Mutations in an antibody Fv designed against an XRE-family regulator

The target, a Pseudomonadota transcriptional regulator with an XRE-family helix-turn-helix domain: MHITRSQPPHGMAISDDERAFFIALGGRIAQQRKAQAITQVELAEHLGVSQQAMNSFEKGRRRVPVSLLPVIAQTLQTTLDALVAQDAAPAPTATPKKRGPQKKIRQQIEQIEALPPAKQRAIAQVLDSMLAS

The starting Fv, VH and VL: VH: EVKLVESGGGLVKPGGSLKLSCAASGFTISLFGMSWVRQTADKRLEWVASINPDDTTSYSGSVKGRFTISRDIARNILYLQMSSLRSEDTAMYYCARSMLLSGVLNYWGQGTLVTVSA VL: DVVVTQTPLSLPVSLGDQASISCRSSQSLLNSNGNNLLEWYLQKPGQSPKLLIYKASNRYSGVPDRFSGSGSGTDFTLKISRVEAEDLGVYYCFQSSQFPYTFGGGTKLEIK

Computed backbone of the complex, before any changes:
Amino acid sequence: MHITRSQPPHGMAISDDERAFFIALGGRIAQQRKAQAITQVELAEHLGVSQQAMNSFEKGRRRVPVSLLPVIAQTLQTTLDALVAQDAAPAPTATPKKRGPQKKIRQQIEQIEALPPAKQRAIAQVLDSMLAS
Amino acid sequence: EVKLVESGGGLVKPGGSLKLSCAASGFTISLFGMSWVRQTADKRLEWVASINPDDTTSYSGSVKGRFTISRDIARNILYLQMSSLRSEDTAMYYCARSMLLSGVLNYWGQGTLVTVSA
Amino acid sequence: DVVVTQTPLSLPVSLGDQASISCRSSQSLLNSNGNNLLEWYLQKPGQSPKLLIYKASNRYSGVPDRFSGSGSGTDFTLKISRVEAEDLGVYYCFQSSQFPYTFGGGTKLEIK
Repeated sequence: MHITRSQPPHGMAISDDERAFFIALGGRIAQQRKAQAITQVELAEHLGVSQQAMNSFEKGRRRVPVSLLPVIAQTLQTTLDALVAQDAAPAPTATPKKRGPQKKIRQQIEQIEALPPAKQRAIAQVLDSMLAS
Repeated sequence: EVKLVESGGGLVKPGGSLKLSCAASGFTISLFGMSWVRQTADKRLEWVASINPDDTTSYSGSVKGRFTISRDIARNILYLQMSSLRSEDTAMYYCARSMLLSGVLNYWGQGTLVTVSA
Repeated sequence: DVVVTQTPLSLPVSLGDQASISCRSSQSLLNSNGNNLLEWYLQKPGQSPKLLIYKASNRYSGVPDRFSGSGSGTDFTLKISRVEAEDLGVYYCFQSSQFPYTFGGGTKLEIK
């Protein structure tokens, strides 16, 4: 299971910011998966990837394909915003142990969750196109 | 941690009704298939009913038309409404959660006892 | 309805023995994706059933590797390579291929 890319477009090296993004994204996926008591094997099987790929996604060692993000969000009943948020720092004085924000796109994800898998995949393709900009 | 806690069992006369509840915590009930399974005194297990994330329901032939599975997503509770109870409905009733998109029951509650006796 | 039949109904063993439990289905449990929709559960005394094996051969998380499932279509086997005291209880096979879902009659694993 692998990223099929040979190199970044324009010949640019992968930035520390991109690496940090995927580490944070993978950590949120793992957190949300555990919150639903879903094993890494179970989620991997559901997404059609190997456990090794899923582990690499969750540890940020491999980029999560954008096409998987809507399906992951649907599966875990979370939002795309919650998965990709980079500025989700705690409240200003937050004792670092306290948070509790909620999300809004979840209602749309719930509608997607009620659809047959083929329609869900079609919606994911549209979302990939929109998010790739 | 996942917990499934059944309640509402008790003693009821034939022809009577009961409503069982299963309070779920540690996961979001709307994400998974949920089932009721019962165990009679001879230790046989019988699948009773299931409800899928899309709200489709299925019932065993022995309870169809008499039992209704439902859920309250906001409260994270699964229900089994039982009507026209018979002595053969006497059993320990378990609530169970499925693995994603399957009938594989990977979490079970501790059960609630229903006794149907004159 | 799909009938699943377990044998034996009682299986006395000594600790350390190999144990083998058979489950036979009246219809094939193989789905169009090549998966055998047959599960194994263990109910220890005083406890609820717990999942051991799904899709005939996949060990569930946390299940020791002395448990193995095999078989395809209509004939399935659960093997325990070296029985430990914690393995005692009643084993059930379960088909989730067709409604109504059905359990086998159970196999009690007990000490000789």

The site comprised target helix residues A35, Q36, V41, E42, L43, E45, H46, T75 and L76, and loop residues A37, I38, T39 and Q77. Antibody residues are marked VH or VL and numbered sequentially along each chain; unmarked residues are the target's. All structures and outcomes were computed predictions, untested by experiment.

1. The first round changed VH F to L at position 27 and L to Q at position 31, and ranked far below the starting design. VH F27 had rested against Q36, and VH L31 against Q36, L76 and Q77. No reliable binding mode emerged, perhaps because the replacements offered these residues less nonpolar surface.

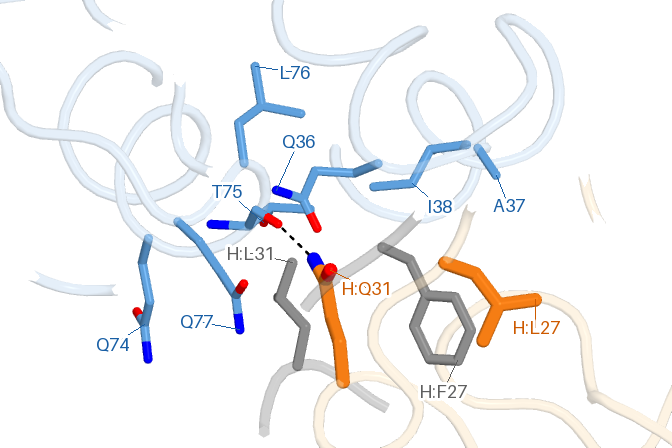
VH F27 to L and L31 to Q near Q36, L76 and Q77, with old side chains gray, new ones orange and target residues blue. Throughout, dashed lines are the polar contacts of just the one model drawn; a bond that most other predictions lack is treated as absent in the text.

2. With VH L to I at position 31 and D to K at position 54, the design ranked far higher and became the current lead. VH I31 met Q36, L76 and Q77, as leucine had, while VH position 54 had no lasting contact before or after. VH S30 gained a backbone hydrogen bond to Q77, and VH Y107 left A37. Beta-branched isoleucine may have settled CDR-H1, but neither mutation was tested alone.

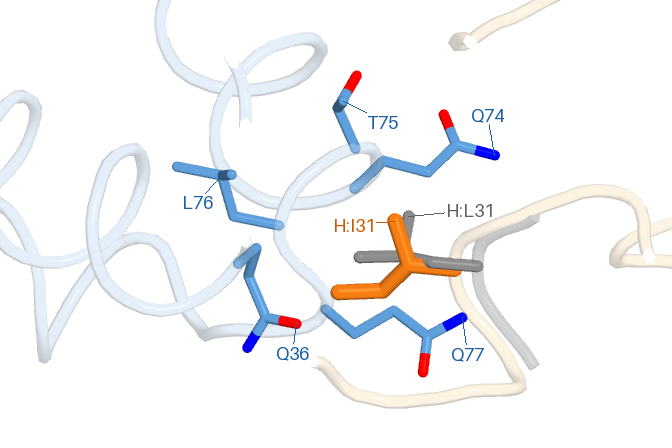
VH L31 to I beside Q36, L76 and Q77.

3. The predicted effect of VH M to Y at position 99 and G to W at position 103 was negative. Tyrosine lay against E42 like the methionine, and neither residue at VH position 103 engaged the target steadily. The contacts left the decline unexplained.

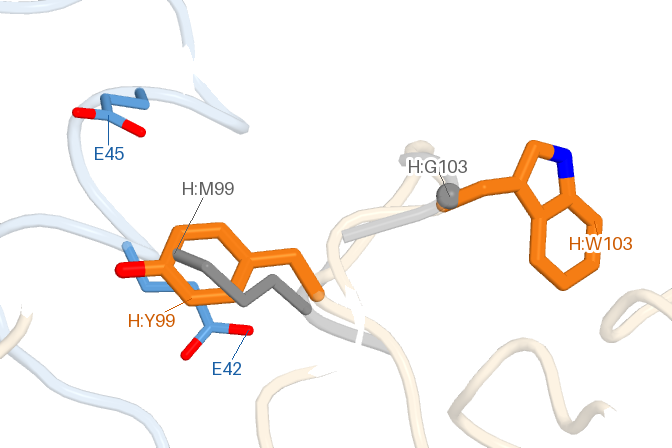
VH M99 to Y and G103 to W near E42 and E45, with the old binder overlaid on the new pose.

4. Changing VH I to L at position 31, L to V at position 101 and N to L at position 106 ranked far lower. The Fv shifted: VH L31 kept only Q77, and VH F27 and VH T28 lost Q36. VH V101 still met H46, while VH L106 and VH R97 engaged E42 and two VL tyrosines reached V41. These gains apparently could not offset releasing Q36.

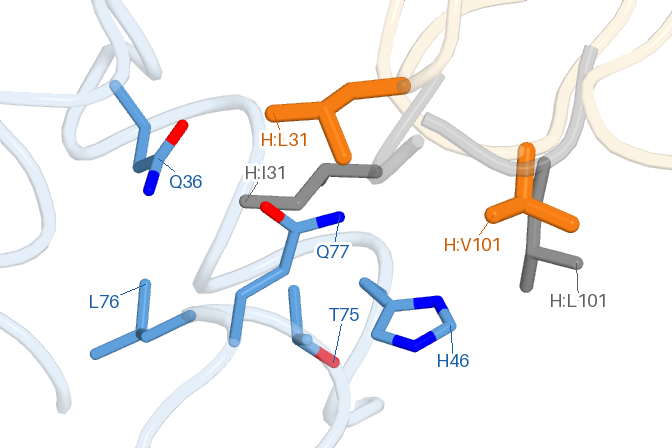
VH I31 to L and L101 to V near Q36, H46 and Q77.

5. VH F to R at position 27 with I to D at position 31 had a strongly negative predicted effect. The Fv could not be placed with confidence. Both old side chains had lain against Q36, where charged groups would probably be costly to strip of water.

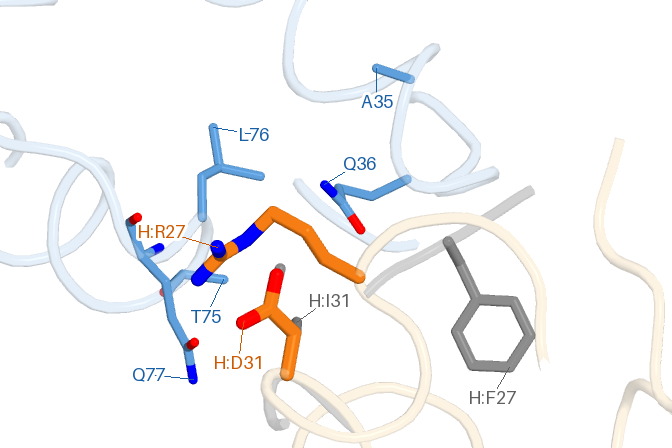
VH F27 to R and I31 to D, overlaid on the earlier pose near Q36, L76 and Q77.

6. This round combined VH T to S at position 28, I to L at position 31 and L to P at position 101, and ranked far lower. The old residues had hydrogen-bonded to Q36, covered the Q36/L76/Q77 patch and touched H46, respectively. The new pose was uncertain; losing two beta-branched residues or constraining CDR-H3 with proline could have contributed.

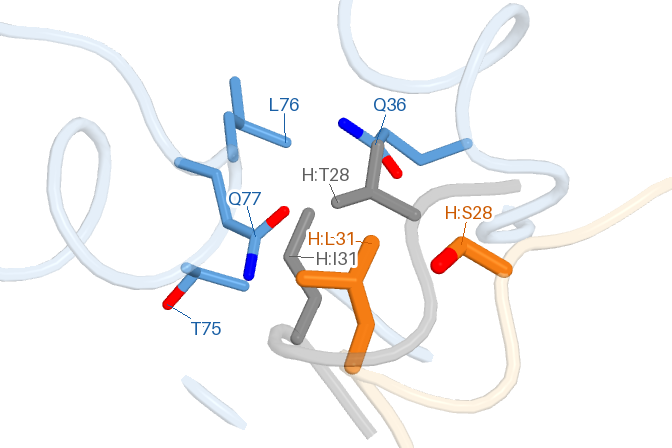
VH T28 to S and I31 to L beside Q36, L76 and Q77.

7. The ranking fell sharply with VH F to T at position 27, T to V at position 28, F to M at position 32 and N to R at position 106. The first three had all contacted Q36, VH F32 also covered I38, and VH N106 only grazed E42. No dependable complex was predicted, plausibly because two aromatic rings and the hydroxyl bonding to Q36 were removed together.

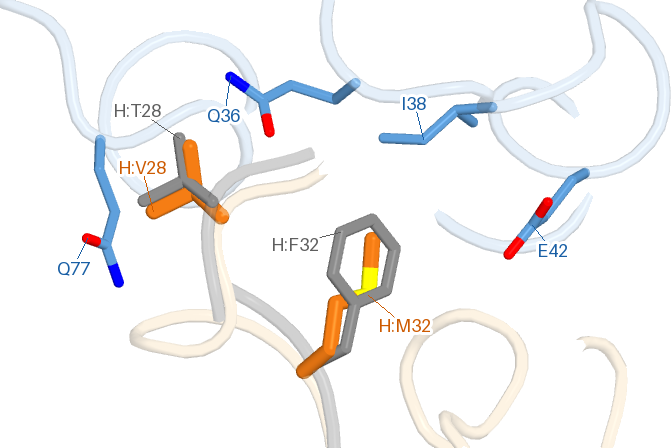
VH T28 to V and F32 to M, overlaid on the earlier pose near Q36 and I38.

8. VH M to K at position 99 with VL Y to F at position 54 ranked lower. Lysine stayed against E42 without forming a salt bridge. VL Y54 had touched and hydrogen-bonded to E45, and phenylalanine lost both contacts, suggesting that the hydroxyl held this framework residue to the target.

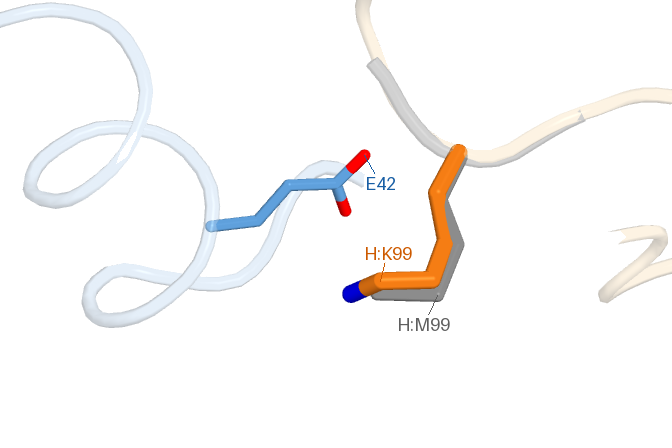
VH M99 to K beside E42, with the old binder overlaid on the new pose.

9. A large negative predicted effect followed VH F to N at position 32, R to S at position 97 and M to I at position 99. VH F32 had covered Q36 and I38, VH M99 had met E42, and VH R97 had hydrogen-bonded to the Q36 and A37 backbone. Serine was probably too short for that role, although the unresolved pose implicated no single mutation.

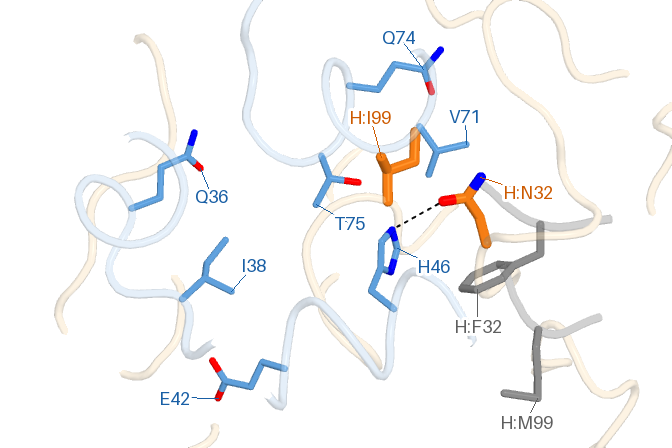
VH F32 to N and M99 to I near Q36, I38 and E42.

10. VH M to Y at position 99 and L to G at position 101, with VL F to A at position 99, ranked higher and became the current lead. VH Y99 kept E42 and added packing and a hydrogen bond to E45. VH G101 only brushed H46, where leucine had packed, but VH L100 gained L43. VL position 99 made no steady contact either way. Since the same tyrosine missed E45 in round 3, its reach seemed to depend on context, possibly glycine's flexibility.

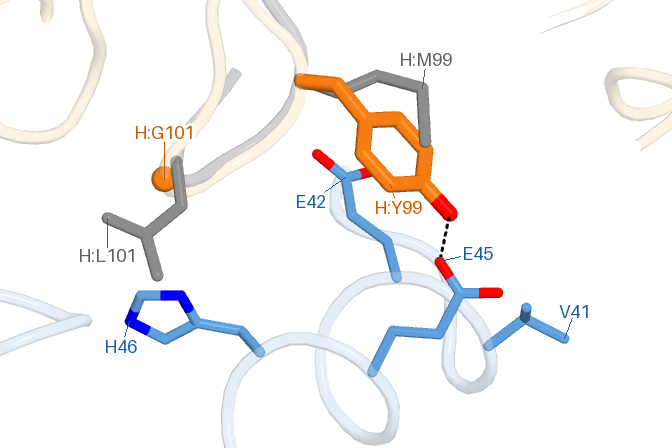
VH M99 to Y and L101 to G near E42, E45 and H46.

11. For VH T to N at position 28, F to I at position 32 and Y to Q at position 99, the predicted effect was negative. VH N28 kept the backbone hydrogen bond to Q36 but lost the side-chain one, VH I32 lost Q36 and I38, and VH Q99 kept only E42. VH I31 also left L76. Gains including a salt bridge from VL K55 to E45 apparently did not compensate.

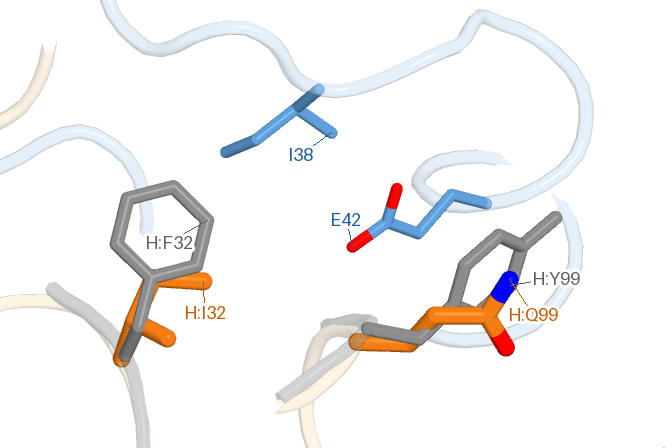
VH F32 to I and Y99 to Q near I38 and E42, with the old binder overlaid on the new pose.

12. VH S to T at position 30, N to D at position 52, D to G at position 55 and N to L at position 106 had a positive predicted effect, and all entered the current lead. VH T30 preserved both hydrogen bonds to Q77, the two CDR-H2 positions still lacked stable contacts, and VH position 106 still skimmed E42. VH R97 gained a salt bridge to E42, a possible source of the benefit. That bridge also accompanied VH L106 in round 4, though neither round isolated the leucine.

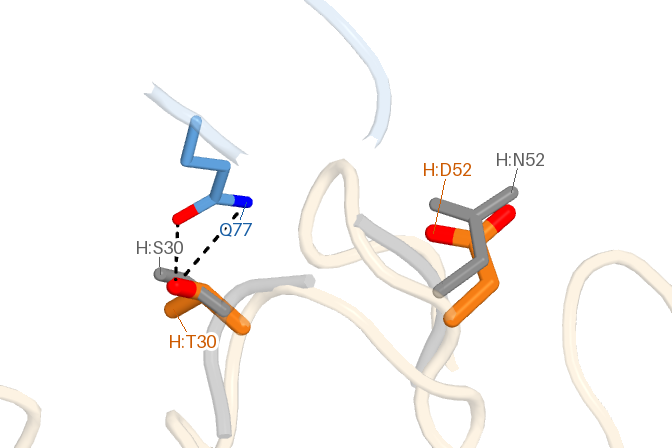
VH S30 to T and N52 to D, shown with Q77.

13. The design ranked far lower with VH G to L at position 26 and L to G at position 100, plus VL N to D at position 58 and Y to W at position 60. Its placement became unreliable. VH L100 had nestled among I38, E42, L43, H46 and T75, whereas the other positions made marginal contact at most, so losing that side chain was the likeliest cause.

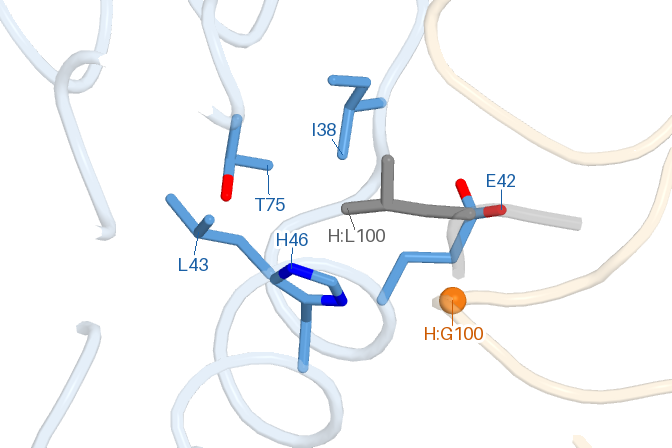
VH L100 to G among I38, E42, L43, H46 and T75.

14. VH G to I at position 26 and G to E at position 101, with VL Y to V at position 54, ranked far below the current lead. VH position 26 remained at the fringe of A35, Q36 and A37, while VH E101 gained packing and a hydrogen bond with H46. However, E45 lost its hydrogen bonds to both VL position 54 and VH Y99, which may have outweighed its new salt bridge to VL K55.

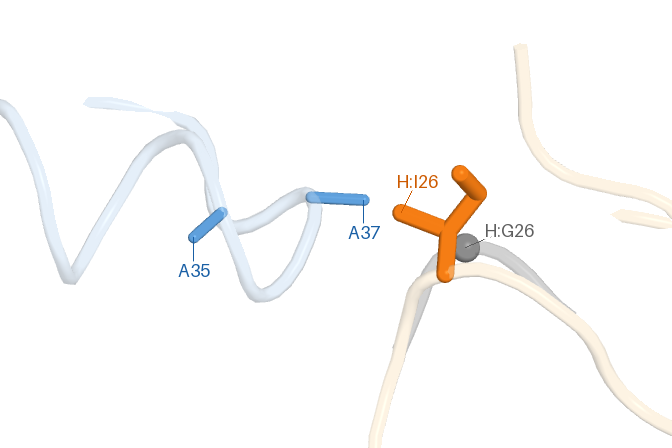
VH G26 to I beside A35 and A37.

15. The predicted effect was strongly negative for VH G to V at position 26, T to Q at position 30 and I to S at position 31. VH Q30 lost both hydrogen bonds to Q77, and VH S31 traded nonpolar packing for hydrogen bonds to Q77 and the T75 backbone. VH V26 stayed peripheral, although replacing glycine could have strained the loop here and in round 14.

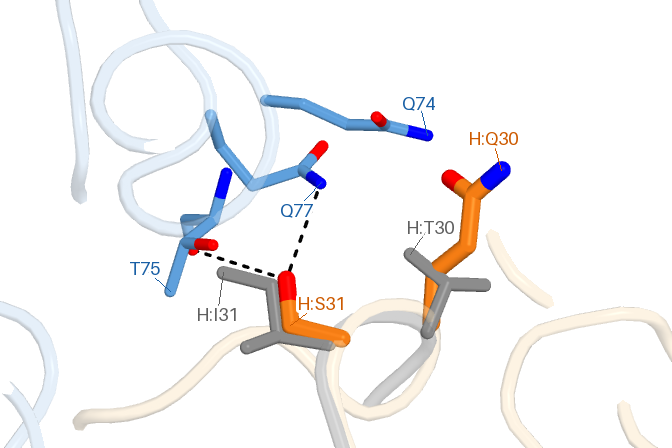
VH T30 to Q and I31 to S near T75 and Q77, with the old binder overlaid on the new pose.

16. Introducing VH Y to R at position 99 and L to R at position 100 ranked far lower. No convincing pose remained, despite the acidic E42 and E45 that tyrosine had contacted. Arginine probably suited the leucine's partly hydrophobic niche by I38 and L43 poorly.

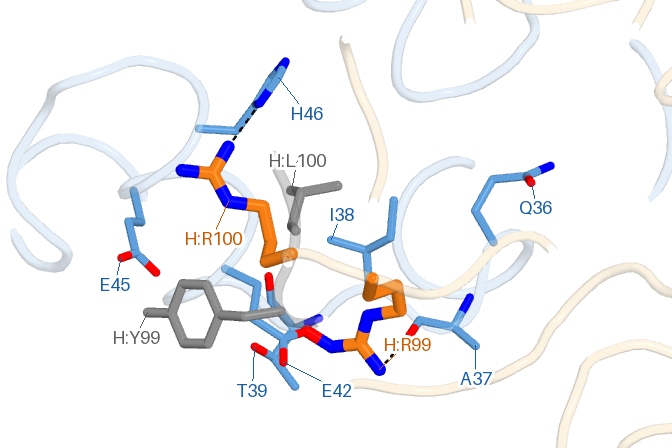
VH Y99 to R and L100 to R near I38, E42, E45 and H46.

The best design came from round 12 and carried the mutations of rounds 2, 10 and 12. It ranked far above the start, with a confidently predicted interface.

Its sequences: VH: EVKLVESGGGLVKPGGSLKLSCAASGFTITIFGMSWVRQTADKRLEWVASIDPKGTTSYSGSVKGRFTISRDIARNILYLQMSSLRSEDTAMYYCARSYLGSGVLLYWGQGTLVTVSA VL: DVVVTQTPLSLPVSLGDQASISCRSSQSLLNSNGNNLLEWYLQKPGQSPKLLIYKASNRYSGVPDRFSGSGSGTDFTLKISRVEAEDLGVYYCFQSSQAPYTFGGGTKLEIK

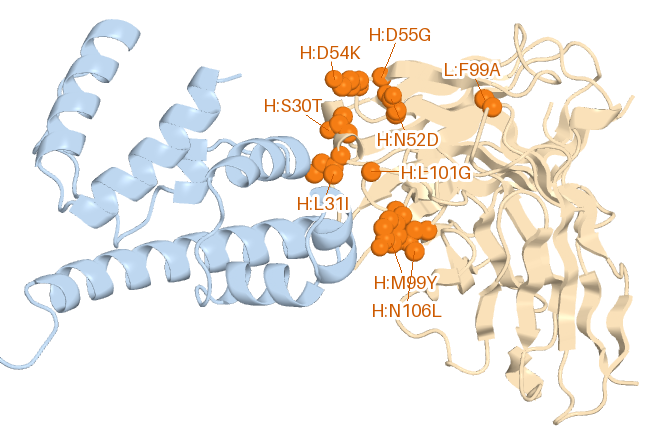
The final complex, with the target pale blue, the binder pale orange and side chains that differ from the start as orange spheres.

The predictions favored a binder that held two neighboring patches, although every round combined mutations and individual roles remained inferences. At Q36, I38, L76 and Q77, they favored aromatic rings at VH positions 27 and 32, small hydroxyl-bearing threonines at VH positions 28 and 30, and isoleucine at VH position 31. Along the helix bearing E42 and E45, they favored a hydrophobic leucine at VH position 100 and hydrogen-bonding tyrosines at VL position 54 and VH position 99, the latter alongside VH G101. The long arginine at VH position 97 joined the patches, reaching both E42 and the Q36/A37 backbone. The predictions disfavored designs that put polar or charged groups in place of the nonpolar contacts, gave up the hydrogen bonds to Q36, E45 or Q77, or replaced VH G26 with a bulky residue.